Side-chain replacements in a minibinder against an N-acetyltransferase

A lysine at the end of a helix, flanked in sequence by another lysine and a histidine, marks this site on an N-acetyltransferase from the Terrabacteria group. All structures and binding effects described here are predicted by computation, and none is measured.

The target sequence, possibly one domain of the protein: MEYTYLDHELYIMKEEHHYLLHVTFPLYDTGVVNINHTFVDPSLRGQGVASKMMHETMKFLQSKDLKVVATCPYAVVWLKKHKEYQSMIRQDLMDHLGTECVI

The starting binder, 81 residues with three helices: QLSEKQKEDYEFFSNAFKKILKAVKEYLKSDPKKRKETIKKLKEQLGIFRILFDDSGGEYFKEFKKDFKEMDKFLDKLLKQ

Folding the sequences together gives this model.
């Protein structure tokens, strides 16, 4: 199955209107997107699929020379763990978004 | 035997679980009127942690899998009160 890349979302669809994977990243500021929603179909959980999806998302955004903030709790924690993408993160903008994360 | 990456992952998940446990303990001493909403938020964070754990090769750290299951059951009991 292959990813579909659009301006502000990335997904794999099993069939019409049924996402297997879905990430949305609407424009937040000029040159900056907000990863605000991530979805992995329950049938794919536990197979490393969510992490692969996030890597694919970050590579796509990097290819577009875009910077990132995140309000999706999963994305926030994932980015904190994956420091290889730290240069893409607008931490100065994220500090003002008021995320609530215990981790 | 664990690789350097696996050791880093272990430290990450160990610290994250300790933070969740601390938050639960502090919550149990707080305002009873806000308990259900706070517990729902903690369950959401535990779910995120579980997804990250499973994706990072959770098979290597079976002790955390048991800890996740026990914490999830405990939070469910708190929601039923």
């Amino acid at each position: 199955m292959e990813y579909t890349y659009l301006d502000h979302e990335l997904y794999i669809m099993k069939e019409e209107h049924h996402y297997l994977l879905h990430v949305t990243f609407p424009l937040y500021d000029t040159g900056v997107v907000n990863i605000n929603h991530t979805f992995v179909d329950p049938s794919l959980r536990g197979q490393g699929v969510a992490s692969k999806m996030m890597h694919e998302t970050m590579k796509f955004l990097q290819s577009k020379d875009l910077k990132v903030v995140a309000t999706c709790p999963y994305a926030v924690v994932w980015l904190k763990k994956h420091k290889e993408y730290q240069s893409m993160i607008r931490q100065d903008l994220m500090d003002h978004l008021g995320t609530e994360c215990v981790i | 035997q664990l690789s350097e990456k696996q050791k880093e992952d272990y430290e990450f998940f160990s610290n994250a679980f300790k933070k969740i446990l601390k938050a639960v303990k502090e919550y149990l001493k707080s305002d009873p009127k806000k308990r259900k909403e706070t517990i729902k938020k903690l369950k959401e964070q535990l779910g995120i942690f579980r997804i990250l754990f499973d994706d990072s090769g959770g098979e290597y750290f079976k002790e955390f899998k048991k800890d996740f299951k026990e914490m999830d059951k405990f939070l469910d009991k708190l929601l039923k009160q």

Each step modifies the parent, meaning the best design so far. The model cannot place the starting binder on the target with confidence, so its contacts are unknown.

The first step is I48L, in the binder's second helix. Predicted binding is essentially unchanged, and the parent stays. The binder's position remains uncertain, so this exchange of similar hydrophobic side chains reveals little.

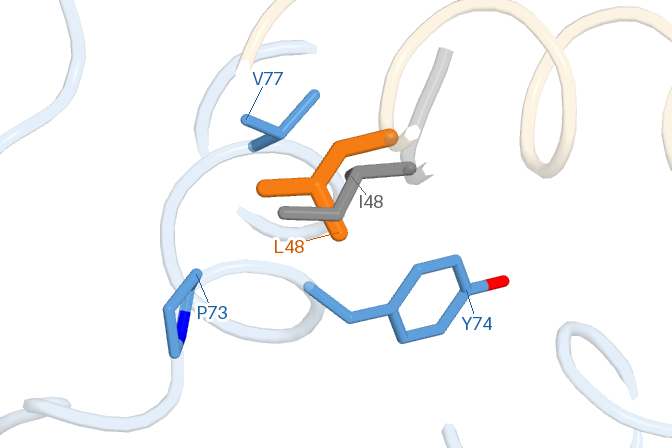
I48L is shown with target Pro73, Tyr74 and Val77, with the old side chain gray, the new one orange and target residues blue. Dashes in these pictures mark polar contacts in a single prediction; the text goes by what most predictions agree on, which may be fewer bonds.

K5R/A16L replaces two residues of the first helix, neither with known contacts. The pair is predicted to bind worse and is dropped. There is still no reliable pose to explain why, and the two effects cannot be separated.

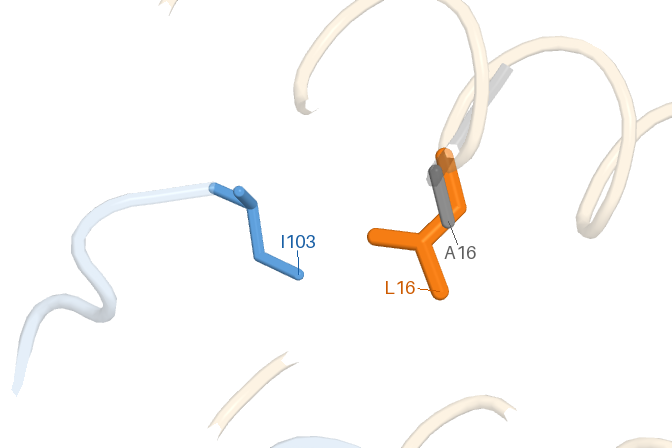
A16L is shown with target Ile103.

F13I trades an aromatic ring in the first helix, its partners unknown, for a smaller, branched side chain. Predicted affinity decreases, so Phe13 stays. The ring may support the fold or the interface, but the uncertain placement leaves that open.

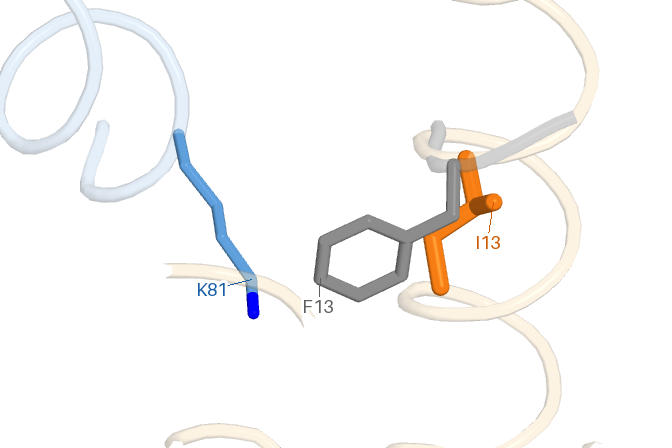
F13I is shown with target Lys81.

F49Y adds a hydroxyl to a ring in the second helix, again without established contacts. This design is predicted to bind better and becomes the parent. It now has a credible pose, with Tyr49 against target Val77 and Ile103. Tyrosine may suit a partly exposed position by keeping the hydrophobic ring while offering a polar tip to water.

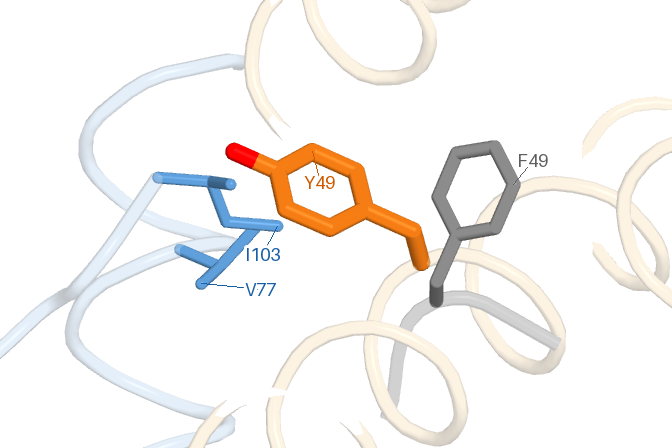
F49Y is shown with target Val77 and Ile103.

I51E puts a charge in the second helix where Ile51 rests on target Tyr74. Predicted affinity stays about level, and the replacement is not kept. Glu51 still lies against that ring, and binder Asp55 gains a hydrogen bond to it. The carbon stem of glutamate probably stands in for isoleucine well enough.

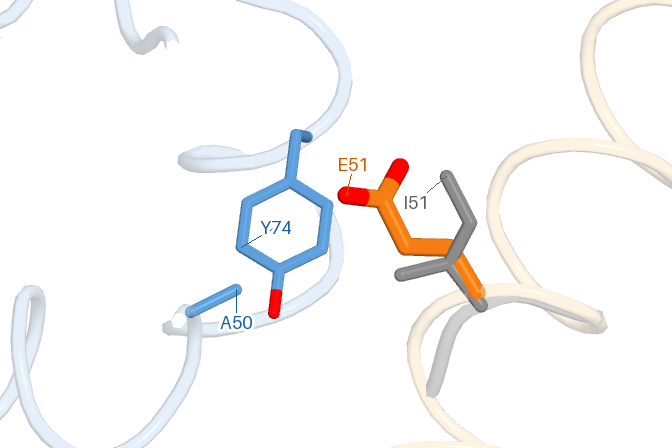
I51E is shown with target Ala50 and Tyr74.

S56E lengthens a loop residue just past the second helix that has no consistent contact with the target. Predicted affinity increases greatly, giving a new parent. Glu56 hydrogen-bonds to target Ser51, Trp78 and His82, packs against Ser51 and His82, and forms a salt bridge with Lys81. Binder Leu52 also shifts from target Val77 and Trp78 toward Lys81. The likely explanation is that glutamate reaches a cluster of hydrogen-bond donors and a positive charge that serine is too short to engage.

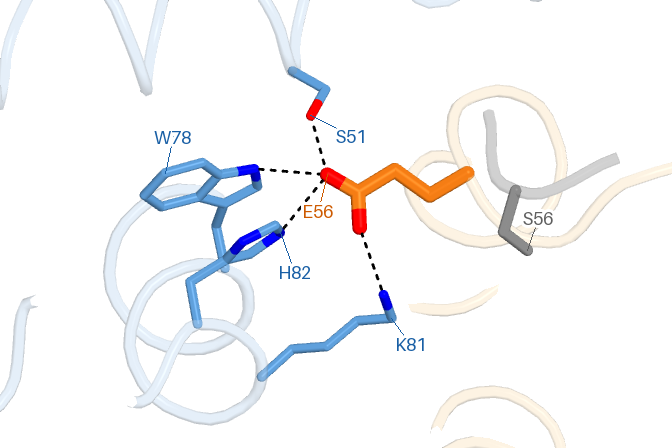
S56E is shown with target Ser51, Trp78, Lys81 and His82.

F13I/E56P changes both Phe13, which now leans on target Lys81, and Glu56 with its polar network. The result is far less likely to bind, by the model, and is discarded. No dependable pose remains. Proline cannot reproduce the carboxylate's bonds and constrains the loop, but F13I was unfavorable alone earlier, so both may contribute.

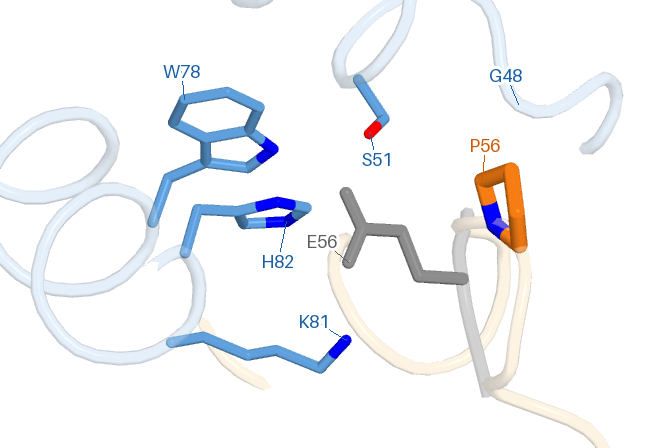
E56P is shown with target Gly48, Ser51, Trp78, Lys81 and His82.

E44R reverses a charge in the second helix, at a position with no lasting target contact. Predicted binding hardly moves, and the parent is retained. Arg44 finds no partner either, which probably explains the indifference to charge.

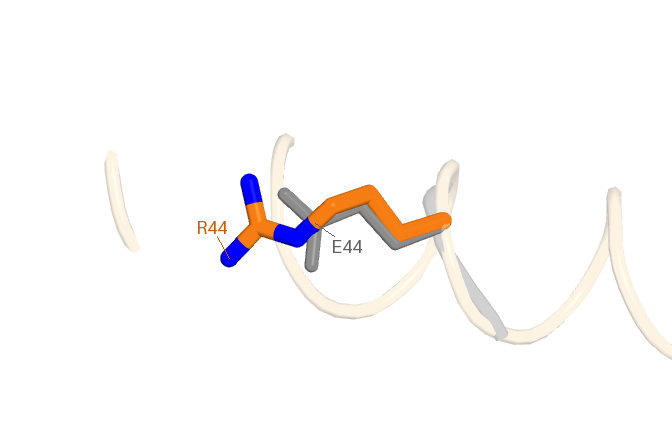
E44R is shown with no target residue close enough to draw.

K40R/I48T alters two residues of the second helix: Lys40, which does not engage the target, and Ile48, which touches target Pro73, Tyr74 and Val77. The pair is predicted to bind about as well as the parent and is not adopted. Arg40 stays out of contact, while Thr48 keeps Pro73 and Val77 but loses Tyr74. Binder Leu52 regains target Val77 and Trp78, and binder Lys41 leaves target Val102. These small gains and losses may cancel.

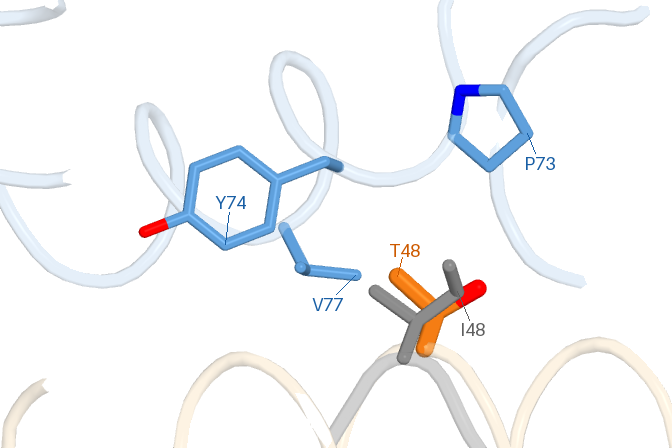
I48T is shown with target Pro73, Tyr74 and Val77.

D55S shortens Asp55, at the end of the second helix, which hydrogen-bonds to the backbone of target Gly48, Val49 and Ser51 and sits against Gly48 and Ala50. The replacement is predicted to destabilize the complex and is rejected. Ser55 only grazes target Gly48, Ser51 and Tyr74. Backbone NH groups at the start of a helix make a natural seat for a carboxylate, and a short, neutral serine probably cannot fill it.

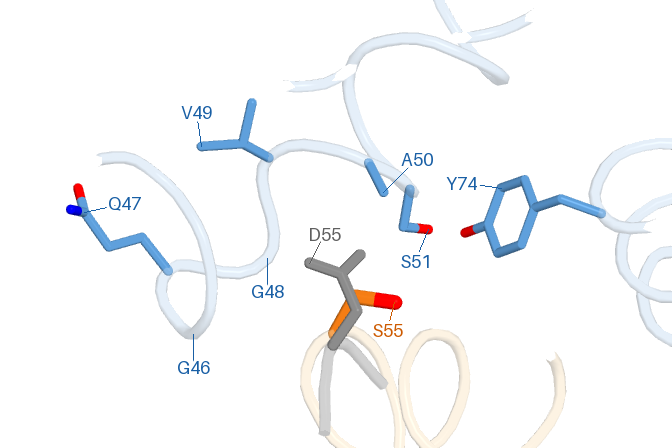
D55S is shown with the target stretch from Gly46 to Ser51 and with Tyr74.

K41F/F64L replaces Lys41, which touches target Val102 from the second helix, and Phe64, which lies in the third helix with no regular target contact. Predicted binding is improved, and both replacements carry forward. Phe41 lies against target Cys101 and Ile103, while Leu64 stays off the interface. Binder Leu52 picks up target Val77 and Trp78, and binder Leu42 loses target Val102. A ring plausibly suits this hydrophobic tail better than lysine does, though Leu64 could contribute through the binder's own packing.

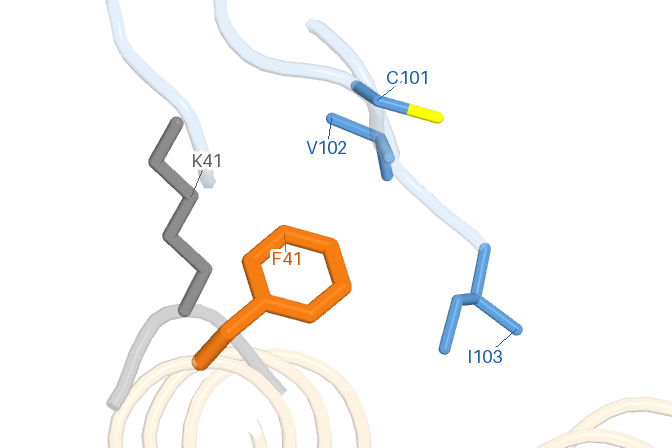
K41F is shown with target Cys101, Val102 and Ile103.

F12Y adds a hydroxyl to Phe12, which rests against target Lys80 and Lys81 from the first helix. The variant is predicted to bind worse, so Phe12 remains. Tyr12 touches only Lys81, binder Phe41 loses target Ile103, and binder Leu52 loses target Val77. The hydroxyl may shift the ring and disturb the wider fit, even though the same exchange was favorable at binder position 49.

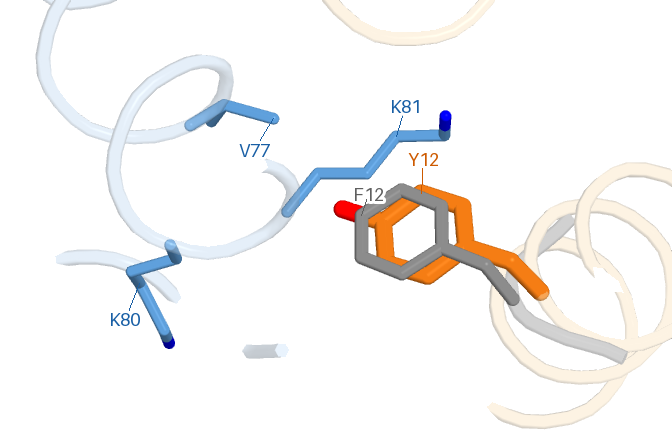
F12Y is shown with target Val77, Lys80 and Lys81.

F13W/E56Y enlarges the ring that touches target Lys81 and puts another ring in place of Glu56, the partner of target Ser51, Trp78, Lys81 and His82. Predicted affinity falls sharply, and the parent stands. The model can no longer place the binder reliably. Tyrosine is bulky and cannot supply the salt bridge, a plausible cause, although tryptophan might also crowd the interface.

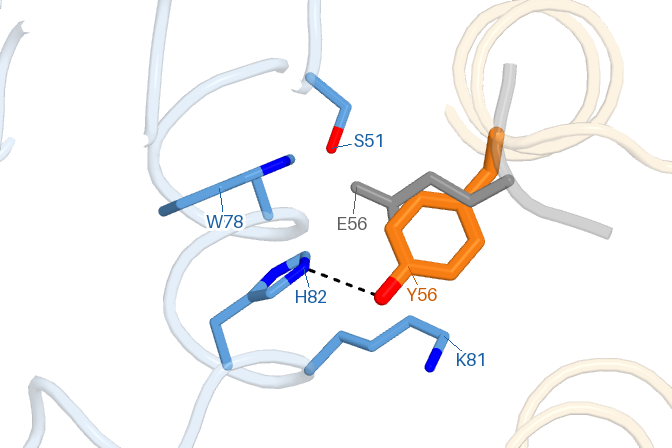
E56Y is shown with target Ser51, Trp78, Lys81 and His82.

Q45S/E56R reverses the charge of Glu56 in that same network and shortens Gln45 in the second helix, which contacts target Val102 and Ile103 and hydrogen-bonds to the Ile103 backbone. This design is predicted to bind much worse and is set aside. Its pose is again uncertain. Arginine would bring a positive charge toward target Lys81, and serine is probably too short to reach the tail, but neither replacement is tested alone.

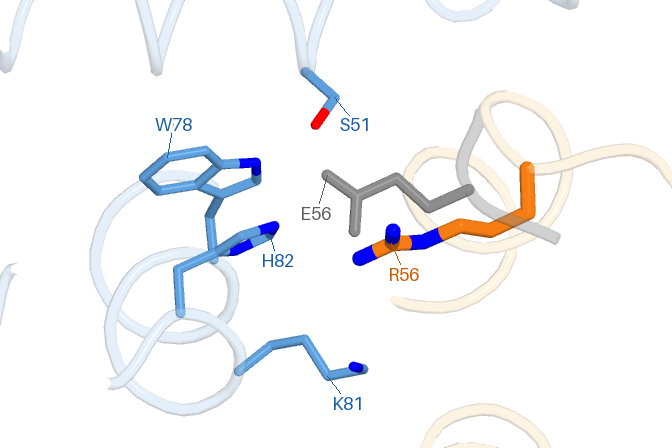
E56R is shown with target Ser51, Trp78, Lys81 and His82.

K5L/D9K changes two first-helix residues near target Lys81: Lys5, a like charge close to it, and Asp9, which forms a salt bridge with it. Predicted binding is greatly reduced, and neither is kept. Leu5 has no persistent contact, Lys9 only brushes Lys81, and binder Leu52 loses target Val77. Turning an attraction into a repulsion at position 9 probably outweighs any relief at position 5, though the pairing prevents a firm assignment.

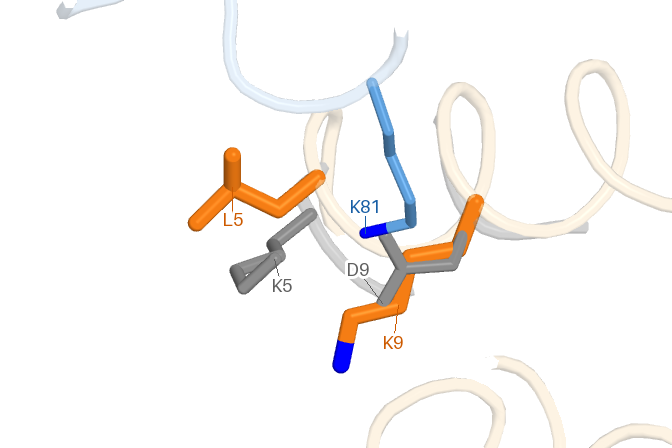
D9K and K5L are shown with target Lys81.

P32K/I48T replaces Pro32, a loop residue that does not engage the target, and Ile48, which in this parent touches target Pro73 and Val77. The combination is predicted to stabilize the complex and becomes the parent. Lys32 makes no steady contact, Thr48 keeps both partners, and binder Asp55 loses a hydrogen bond to the backbone of target Ala50. The contacts do not explain the gain. Since I48T was part of a neutral pair on an earlier parent, neither replacement can take the credit.

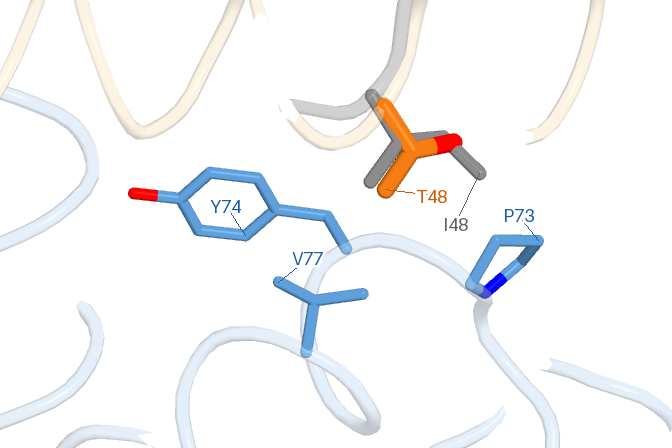
I48T is shown with target Pro73, Tyr74 and Val77.

F61L shrinks a loop residue before the third helix that has no stable target contact. The variant is less likely to bind, by the model, and Phe61 is retained. Leu61 also stays off the target, and binder Asp55 even regains its bond to the backbone of target Ala50. The interface offers no explanation, though the ring may support the binder's fold.

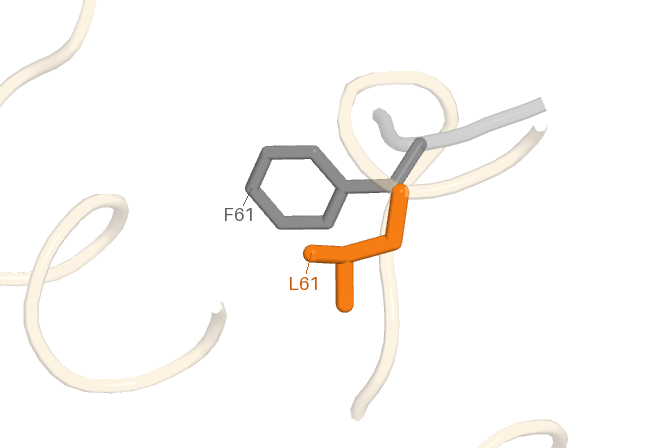
F61L is shown with no target residue close enough to draw.

The best design overall carries P32K/K41F/I48T/F49Y/S56E/F64L. It has a confidently modelled interface and is predicted to bind far better than the start.

Its sequence: QLSEKQKEDYEFFSNAFKKILKAVKEYLKSDKKKRKETIKFLKEQLGTYRILFDDEGGEYFKELKKDFKEMDKFLDKLLKQ

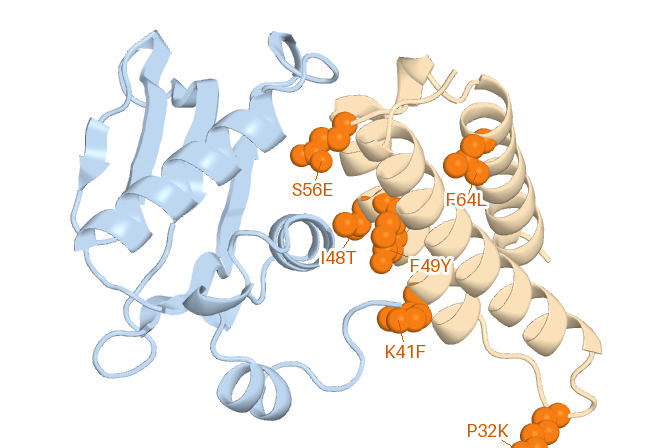
The whole final complex is shown with the target pale blue, the binder pale orange and side chains that differ from the start as orange spheres.

The predictions favor a binder with three well-placed carboxylates. Glu56 reaches target Ser51, Trp78, Lys81 and His82, Asp55 meets the target backbone at Gly48, Val49 and Ser51, and Asp9 gives target Lys81 another salt bridge. The evidence is clearest at binder positions 55 and 56, where single replacements isolate the effect.

Around these charges, the model prefers hydrophobic packing. Binder Phe12 and Phe13 rest on target Lys81, Tyr49 covers target Val77, and Leu52 spans target Tyr74, Val77, Trp78 and Lys81. Binder Phe41 and Gln45 meet the target's tail from Cys101 to Ile103, through packing and, for Gln45, backbone hydrogen bonds. There is more freedom at binder position 48, which accepts isoleucine or threonine, at 51, which accepts isoleucine or glutamate, and at 44, which takes either charge.

The predictions argue against serine at binder position 55, tyrosine at 12, isoleucine at 13 and leucine at 61. Above all, they disfavor giving up the acids that face target Lys81: every design that replaces Asp9 or Glu56, always alongside a second change, is predicted to bind far worse.